# Designing a minibinder for a G39P helicase inhibitor domain

The target is the replicative helicase inhibitor G39P N-terminal domain-containing protein from Bacillaceae.

Target sequence: MTLEQVEQILNTINAAYARFEVTDERMVLWTELLQDMDYEKVNYRLKQHIKNNKFPPSIAEISVYEAPKNEHLEKVKQWEREGAERIEREKNRPKPPNPFA

Starting binder: SLEAVEEIVERLDWSKVTVRELLRLVLDTVWEAAEEGLFERGIRTVREIARRARRGTRDPHMKRFVKFMERAAIRVLRKLAANQ

Predicted complex (target, then binder):
Amino acid sequence: MTLEQVEQILNTINAAYARFEVTDERMVLWTELLQDMDYEKVNYRLKQHIKNNKFPPSIAEISVYEAPKNEHLEKVKQWEREGAERIEREKNRPKPPNPFA
Amino acid sequence: SLEAVEEIVERLDWSKVTVRELLRLVLDTVWEAAEEGLFERGIRTVREIARRARRGTRDPHMKRFVKFMERAAIRVLRKLAANQ
């Protein structure tokens, strides 16, 4: 799907769920994850989720997986995890970084 | 290495860069800078990537995405630097 279509998916979730924010980090992460998926299929699943669920979907709940494994996705997940673990390992942490929630 | 990323930035055809290529460069920049402890240099590299990507496209959706990506990446680097 296109960048415009990813923006539309996120805006739909934001409109349906008061506690869902479209942050910079969320835009980047969801673009990485959704760009290879079919917009119409993802949007259909999103609308079914909104009709049946009180909480915003995870990406997995609206994903359409026919694409091969994405190495960038694994790096994004790894970067987030290692940043938090590295900080905790070095010293007492004041606040964990969560750039892509 | 961050040096290797900087070499790619200098040689890339920015008029043909894709979202996927852009994300790879930025993620590699953040990762390499954090691993090497070169946070200020990593921030400068992210800003240069964003500048070149904005100048290389006429697509307003790409321009907005570049802004989101630049802000997110710099915020990550600053958080990691603050916790060194």
């Amino acid at each position: 799907m296109t960048l415009e279509q990813v923006e539309q998916i996120l805006n739909t979730i934001n409109a349906a769920y008061a506690r869902f924010e479209v942050t910079d980090e969320r835009m980047v992460l969801w673009t990485e994850l959704l760009q290879d998926m079919d917009y119409e299929k993802v949007n259909y699943r999103l609308k079914q989720h909104i009709k049946n669920n009180k909480f915003p979907p995870s990406i997995a709940e609206i994903s359409v997986y026919e694409a091969p494994k994405n190495e960038h996705l694994e790096k994004v997940k790894q970067w987030e995890r290692e940043g938090a673990e590295r900080i905790e390992r070095e010293k007492n942490r004041p606040k964990p970084p969560n750039p892509f929630a | 290495s961050l040096e290797a990323v900087e070499e790619i930035v200098e040689r890339l055809d920015w008029s043909k860069v894709t979202v996927r290529e852009l994300l790879r460069l930025v993620l590699d920049t953040v990762w390499e800078a954090a691993e090497e402890g070169l946070f200020e240099r990593g921030i400068r590299t992210v800003r240069e990537i964003a500048r070149r990507a904005r100048r290389g496209t006429r697509d307003p959706h790409m321009k907005r995405f570049v802004k989101f990506m630049e802000r997110a990446a710099i915020r990550v680097l600053r958080k990691l630097a603050a916790n060194q």

Every structure and binding outcome here is a computational prediction, and none has been measured.

## The binder's fourth helix and its neighbors

What happens when the binder's Lys79, in helix 4 with no steady target contact, changes to Pro? The design is a poorer predicted binder than the starting sequence, which remains the baseline (the best design so far). No reliable bound arrangement emerges, probably because proline interrupts a helix's backbone hydrogen bonds.

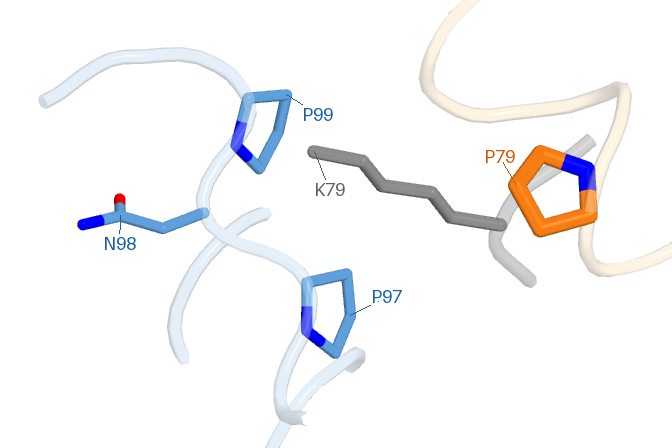
Lys79 to Pro near the target's Pro97, Asn98 and Pro99, with the old side chain gray, the new one orange and target residues blue. The close-ups each come from a single predicted structure, whose polar contacts are dashed; the text counts only contacts that most of the models share.

How does Ala72 to Arg fare, where the helix 4 alanine rests against the target's Asp24, Glu25 and Phe100? The substitution is computed to be strongly unfavorable, and the binder's placement becomes uncertain. Arginine complements the nearby acids in charge but may be too large for this spot.

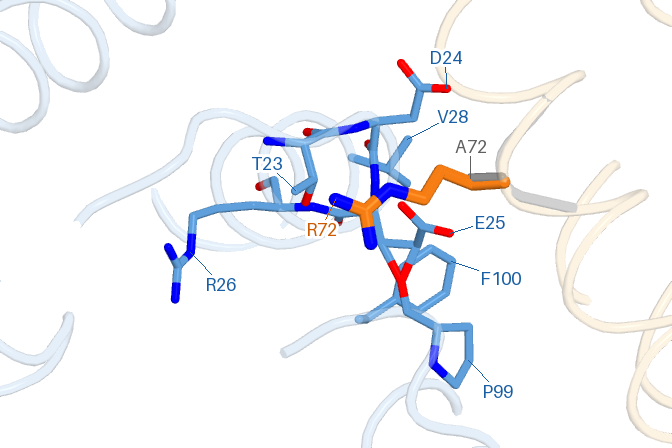
Ala72 to Arg beside the target's Asp24, Glu25 and Phe100.

What about Val19 to His with Phe68 to Leu? The valine, in helix 2, touches the target's Leu3, while the helix 4 phenylalanine lies against the target's Asp24 and Met27. This design comes out far behind in the prediction, with no dependable pose. Either substitution could disturb the packing.

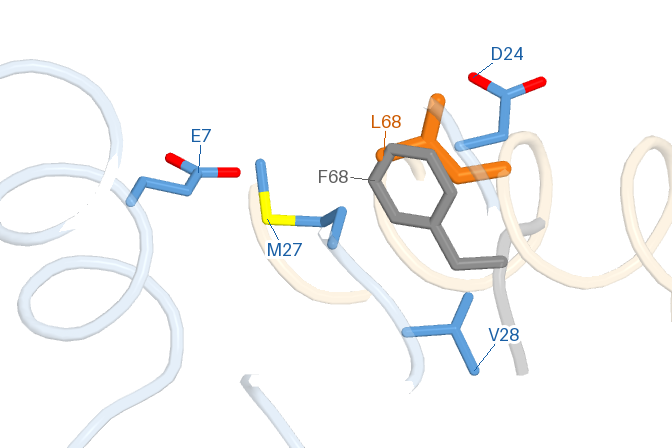
Phe68 to Leu near the target's Asp24, Met27 and Val28.

Does Ala34 to Leu matter, at a helix 2 position with no steady target contact? It is predicted to be neutral, and the baseline keeps alanine. The binder shifts, but leucine finds no lasting partner either, so the added bulk seems to go unused.

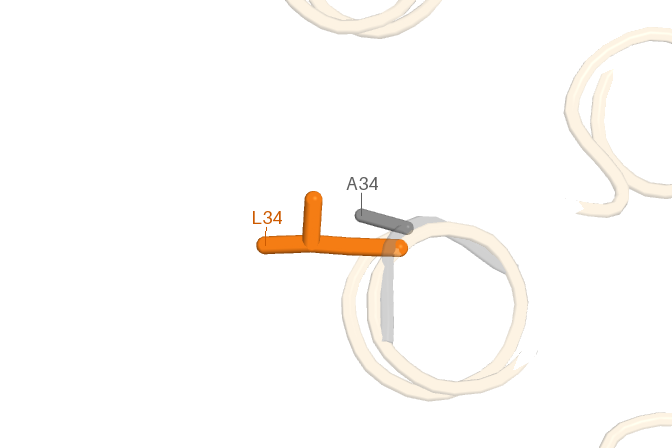
Ala34 to Leu, with no target residue close enough to draw.

What follows from Phe65 to Ile with Gln84 to Arg? The helix 4 ring contacts the target's Leu3 and Thr31, while the terminal glutamine has no steady partner. The pair is predicted to be highly damaging and leaves the complex poorly defined. Losing the ring's broad nonpolar surface is the likelier cause, though neither substitution is tested alone.

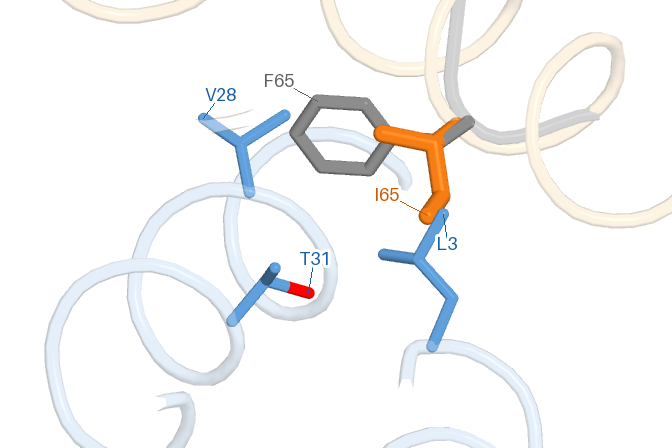
Phe65 to Ile beside the target's Leu3, Val28 and Thr31.

## Charged and aromatic side chains along the helices

What if helix 2 takes Arg20 to Ile and Arg24 to Met? Arg20 forms a salt bridge with the target's Asp36, whereas the binder's Arg24 has no steady contact. The result is a much poorer predicted binder, with no convincing pose. Isoleucine cannot replace the salt bridge, which may explain part of the loss.

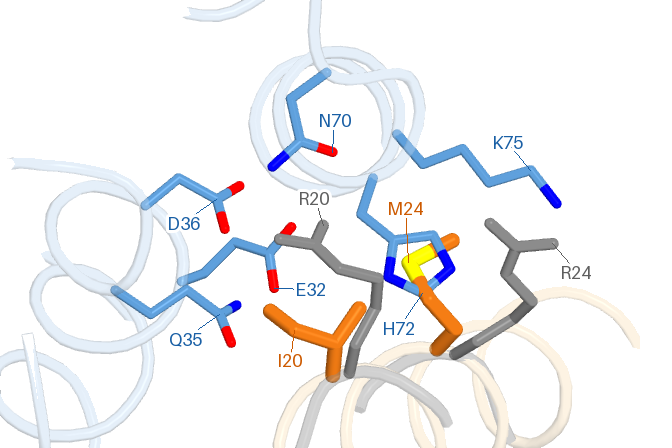
Arg20 to Ile and Arg24 to Met near the target's Glu32, Gln35 and Asp36.

How do Trp31 to Tyr in helix 2 and Lys79 to Arg in helix 4 fare, when neither original residue steadily touches the target? They are predicted to be tolerated, with no clear gain, and are not kept. The tyrosine lies against the target's Pro96 and hydrogen-bonds to its Pro97 backbone, while the arginine grazes its Pro99. New contacts alone evidently do not guarantee a better prediction.

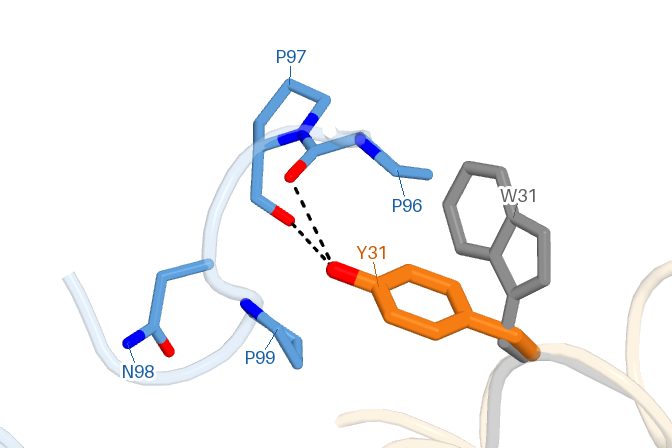
Trp31 to Tyr beside the target's Pro96 and Pro97.

What does Arg64 to Asp do, where the helix 4 arginine pairs with the target's Glu7? It is predicted to be strongly deleterious, and no trustworthy pose remains. The reversal probably replaces attraction with repulsion between two acids.

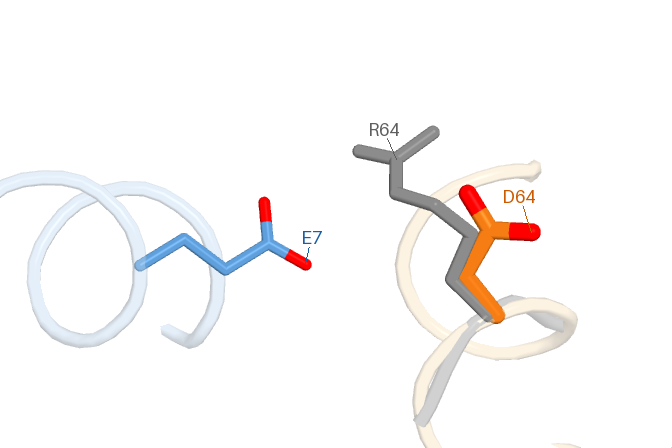
Arg64 to Asp beside the target's Glu7.

How does helix 4 respond to His61 to Val, Ala72 to Lys and Arg75 to Lys? On the target, the histidine touches Leu3 and Glu4, the alanine meets Asp24, Glu25 and Phe100, and the arginine forms salt bridges with Asp24 and Glu25. The design falls far behind in the prediction and cannot be placed reliably. Crowding at binder position 72 would echo the earlier arginine result, but the other substitutions may contribute.

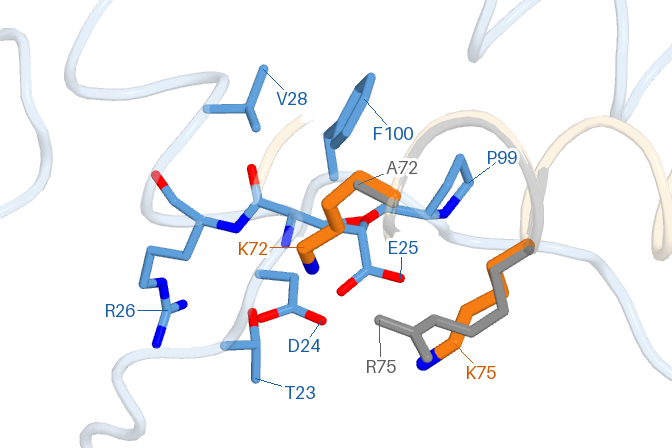
Ala72 to Lys and Arg75 to Lys near the target's Asp24, Glu25 and Phe100.

## Helix 2 opposite the target's Leu3, Glu32 and Asp36

What comes of Val19 to Ser with Arg20 to Met, replacing the binder's contact with the target's Leu3 and its salt bridge to Asp36? The combination is computed to be very unfavorable, with no clear docking arrangement. Both designs lacking Arg20 fare badly, which suggests its charge matters, although each carries a second substitution.

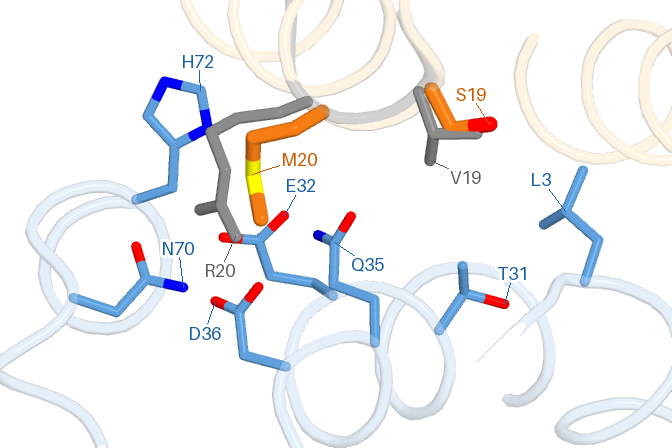
Val19 to Ser and Arg20 to Met near the target's Leu3, Gln35 and Asp36.

And the binder substitutions Leu23 to Ile, Leu27 to Asn and Asp28 to Asn? Of the original residues, only Leu23 steadily touches the target, at Glu32. The trio is predicted to be severely damaging, and the pose is uncertain. Isoleucine's branching or asparagine's weak helix preference might be responsible, but their effects cannot be separated.

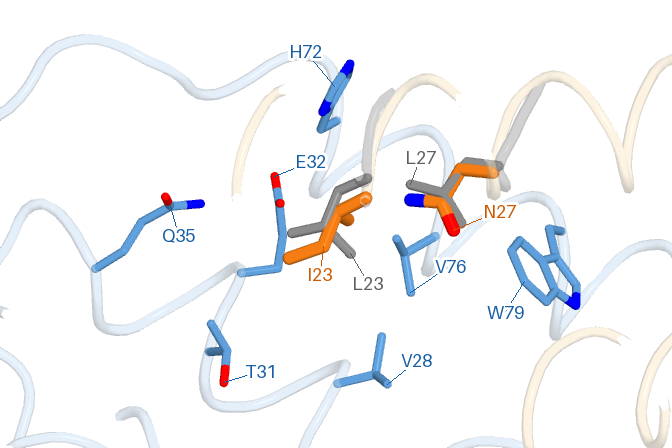
Leu23 to Ile and Leu27 to Asn near the target's Val28, Thr31 and Glu32.

## Helix 4 around the target's Asp24

What happens with Phe68 to Arg, where the binder's ring lies against the target's Asp24 and Met27? The substitution is predicted to be highly advantageous, and this design becomes the baseline. In a shifted pose, arginine retains both contacts and adds a salt bridge to Asp24 and a hydrogen bond to the target's Val22 backbone. Its long stem probably preserves packing while its charged tip satisfies polar groups that the ring could not.

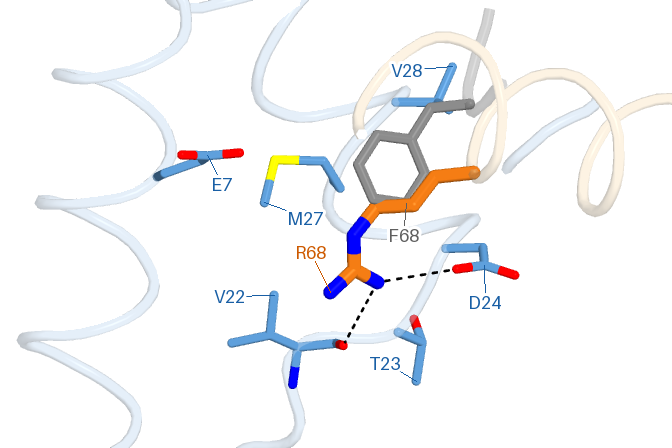
Phe68 to Arg beside the target's Val22, Asp24 and Met27.

How do Arg71 to Met and Ala72 to Glu compare with this baseline? The binder's arginine rests on the target's Asp24 and forms a salt bridge with it, while the alanine adjoins Asp24, Glu25 and Phe100. The design is a far poorer predicted binder, lacking a credible pose. Removing a positive charge and adding a larger, negative side chain both seem ill suited to this acidic patch.

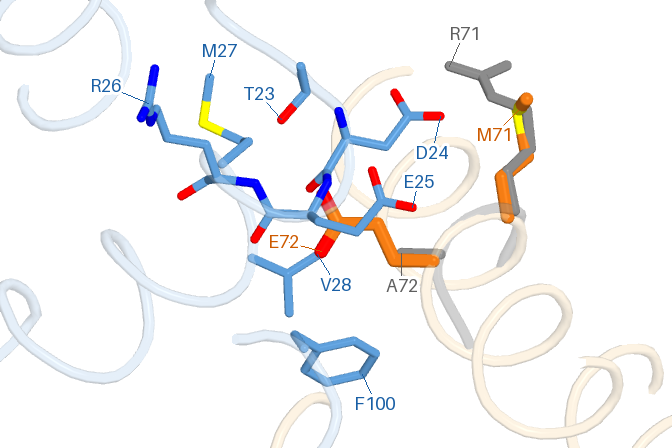
Arg71 to Met and Ala72 to Glu near the target's Asp24, Glu25 and Phe100.

What about Arg64 to Phe, Arg68 to Lys and Ala72 to Tyr together? On the target, Arg64's partner is Glu7, Arg68's are Val22, Asp24 and Met27, and Ala72's are Asp24, Glu25 and Phe100. The set is computed to be strongly unfavorable, leaving the binder's position unresolved. Plausible causes include the lost Glu7 salt bridge, lysine's more limited hydrogen bonding and tyrosine's bulk.

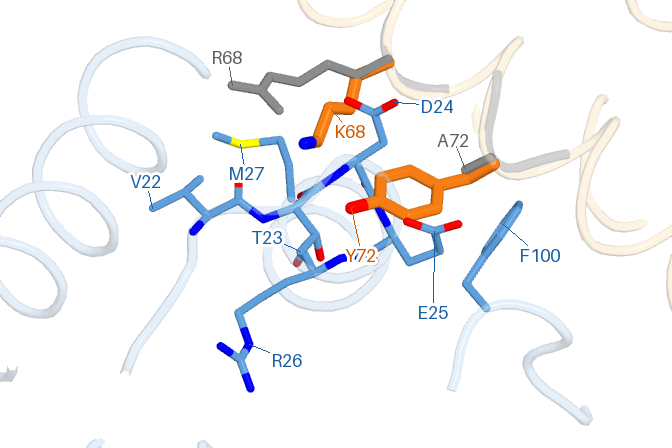
Arg68 to Lys and Ala72 to Tyr near the target's Val22, Asp24, Met27 and Phe100.

## Around the target's Val28, Glu32 and C-terminal tail

What results from Arg24 to Tyr in helix 2 with Met69 to Leu in helix 4? The arginine has no steady partner, and the methionine only brushes the target's Val28. The pair is predicted to be beneficial and enters the baseline. The pose shifts, tyrosine hydrogen-bonds to the target's Glu32 and Lys95, and Leu69 settles against Val28. The binder's Leu27 also gains contact with the target's Asn98. Either the polar links or the closer nonpolar fit could account for the gain.

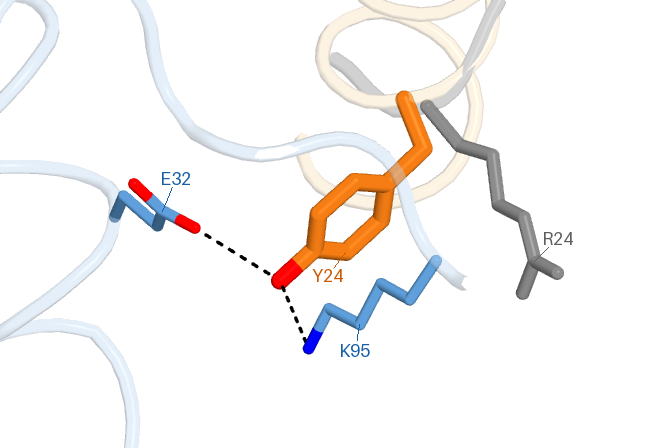
Arg24 to Tyr beside the target's Glu32 and Lys95.

What if the binder then takes Tyr24 to Arg, Leu27 to Gln and Val76 to Ala? The tyrosine engages the target's Glu32 and Lys95, the leucine touches Pro96, Asn98, Pro99 and Phe100 in its tail, and the helix 4 valine touches Pro99 and Phe100. This design comes out ahead in the prediction and becomes the baseline.

Gln27 now hydrogen-bonds to Glu32 while still meeting Pro99 and Phe100. Ala76 only skims Pro99, but the binder's Val30 gains contact with Pro99, and its Leu69 and Ala73 with Phe100. The smaller alanine may let the tail nestle closer, though no substitution is isolated. The restored Arg24 lies against the target's Arg86 despite their like charges, so its contacts do not readily explain the gain.

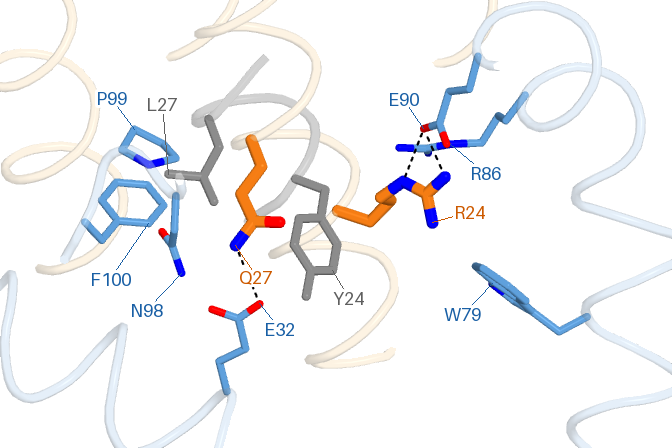
Leu27 to Gln and Tyr24 to Arg near the target's Glu32, Arg86, Pro99 and Phe100.

How does Leu23 to Phe fare, where the helix 2 leucine rests on the target's Glu32? It is predicted to be deleterious and is not kept. The ring touches both Glu32 and the target's Val28, but the binder's Gln27 loses contact with Phe100, and its Ala72 with Asp24. The extra bulk probably loosens the surrounding fit.

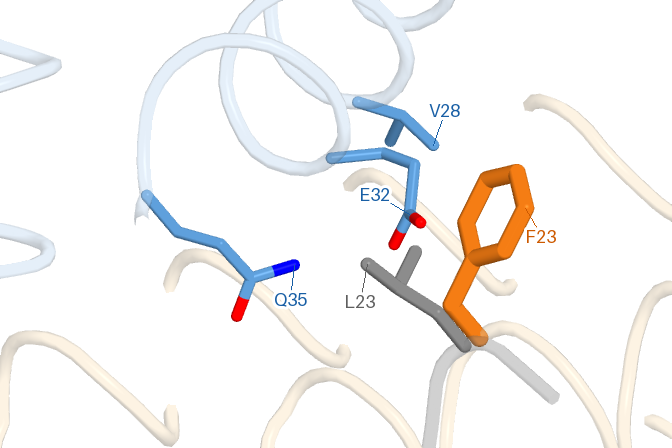
Leu23 to Phe beside the target's Val28, Glu32 and Gln35.

What about Ile8 to Met in helix 1 with Val19 to Thr in helix 2, where the original residues touch the target's Arg86 and Leu3, respectively? The pair is predicted to be neutral, so the baseline stands. Methionine has no steady contact, and threonine lightly touches the target's Leu3, Thr31 and Gln35. Threonine's valine-like shape may explain why it is accommodated.

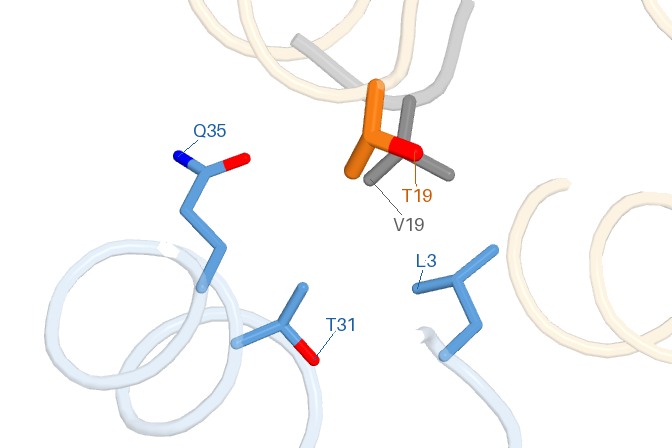
Val19 to Thr near the target's Leu3, Thr31 and Gln35.

## What the target wants from a binder

The best design carries Leu27 to Gln, Phe68 to Arg, Met69 to Leu and Val76 to Ala. It is a far better predicted binder than the start, with a confidently modelled interface.

Its sequence: SLEAVEEIVERLDWSKVTVRELLRLVQDTVWEAAEEGLFERGIRTVREIARRARRGTRDPHMKRFVKRLERAAIRALRKLAANQ

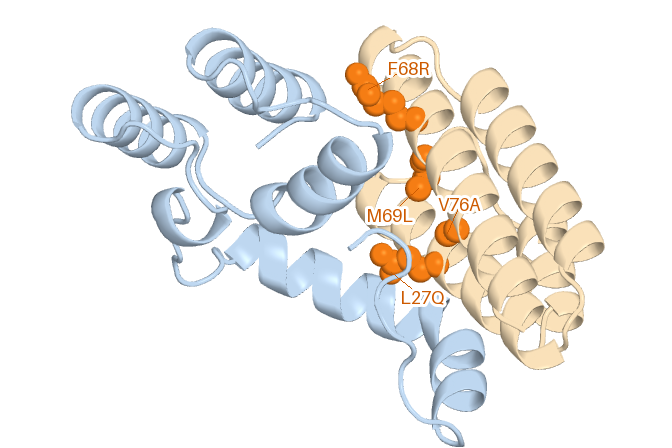
The final complex, with the target pale blue, the binder pale orange and side chains that differ from the start as orange spheres.

The predictions favor positive side chains opposite the target's acids. Binder arginines 68, 71 and 75 surround Asp24 and Glu25, with Arg64 facing Glu7 and Arg20 facing Asp36. The evidence is clearest at positions 64 and 68, where substitutions are tested alone.

They also favor close packing, with the binder's Phe65 against the target's Leu3, Val28 and Thr31, Leu69 against Val28 and Phe100, and Leu23 against Glu32. Near the target's tail, they favor a small residue at binder position 72 and, as part of a combined change, alanine at 76 and a hydrogen-bonding glutamine at 27.

The predictions argue against larger side chains at binder position 72, an aromatic ring at 23, an acid facing the target's Glu7 and proline within helix 4.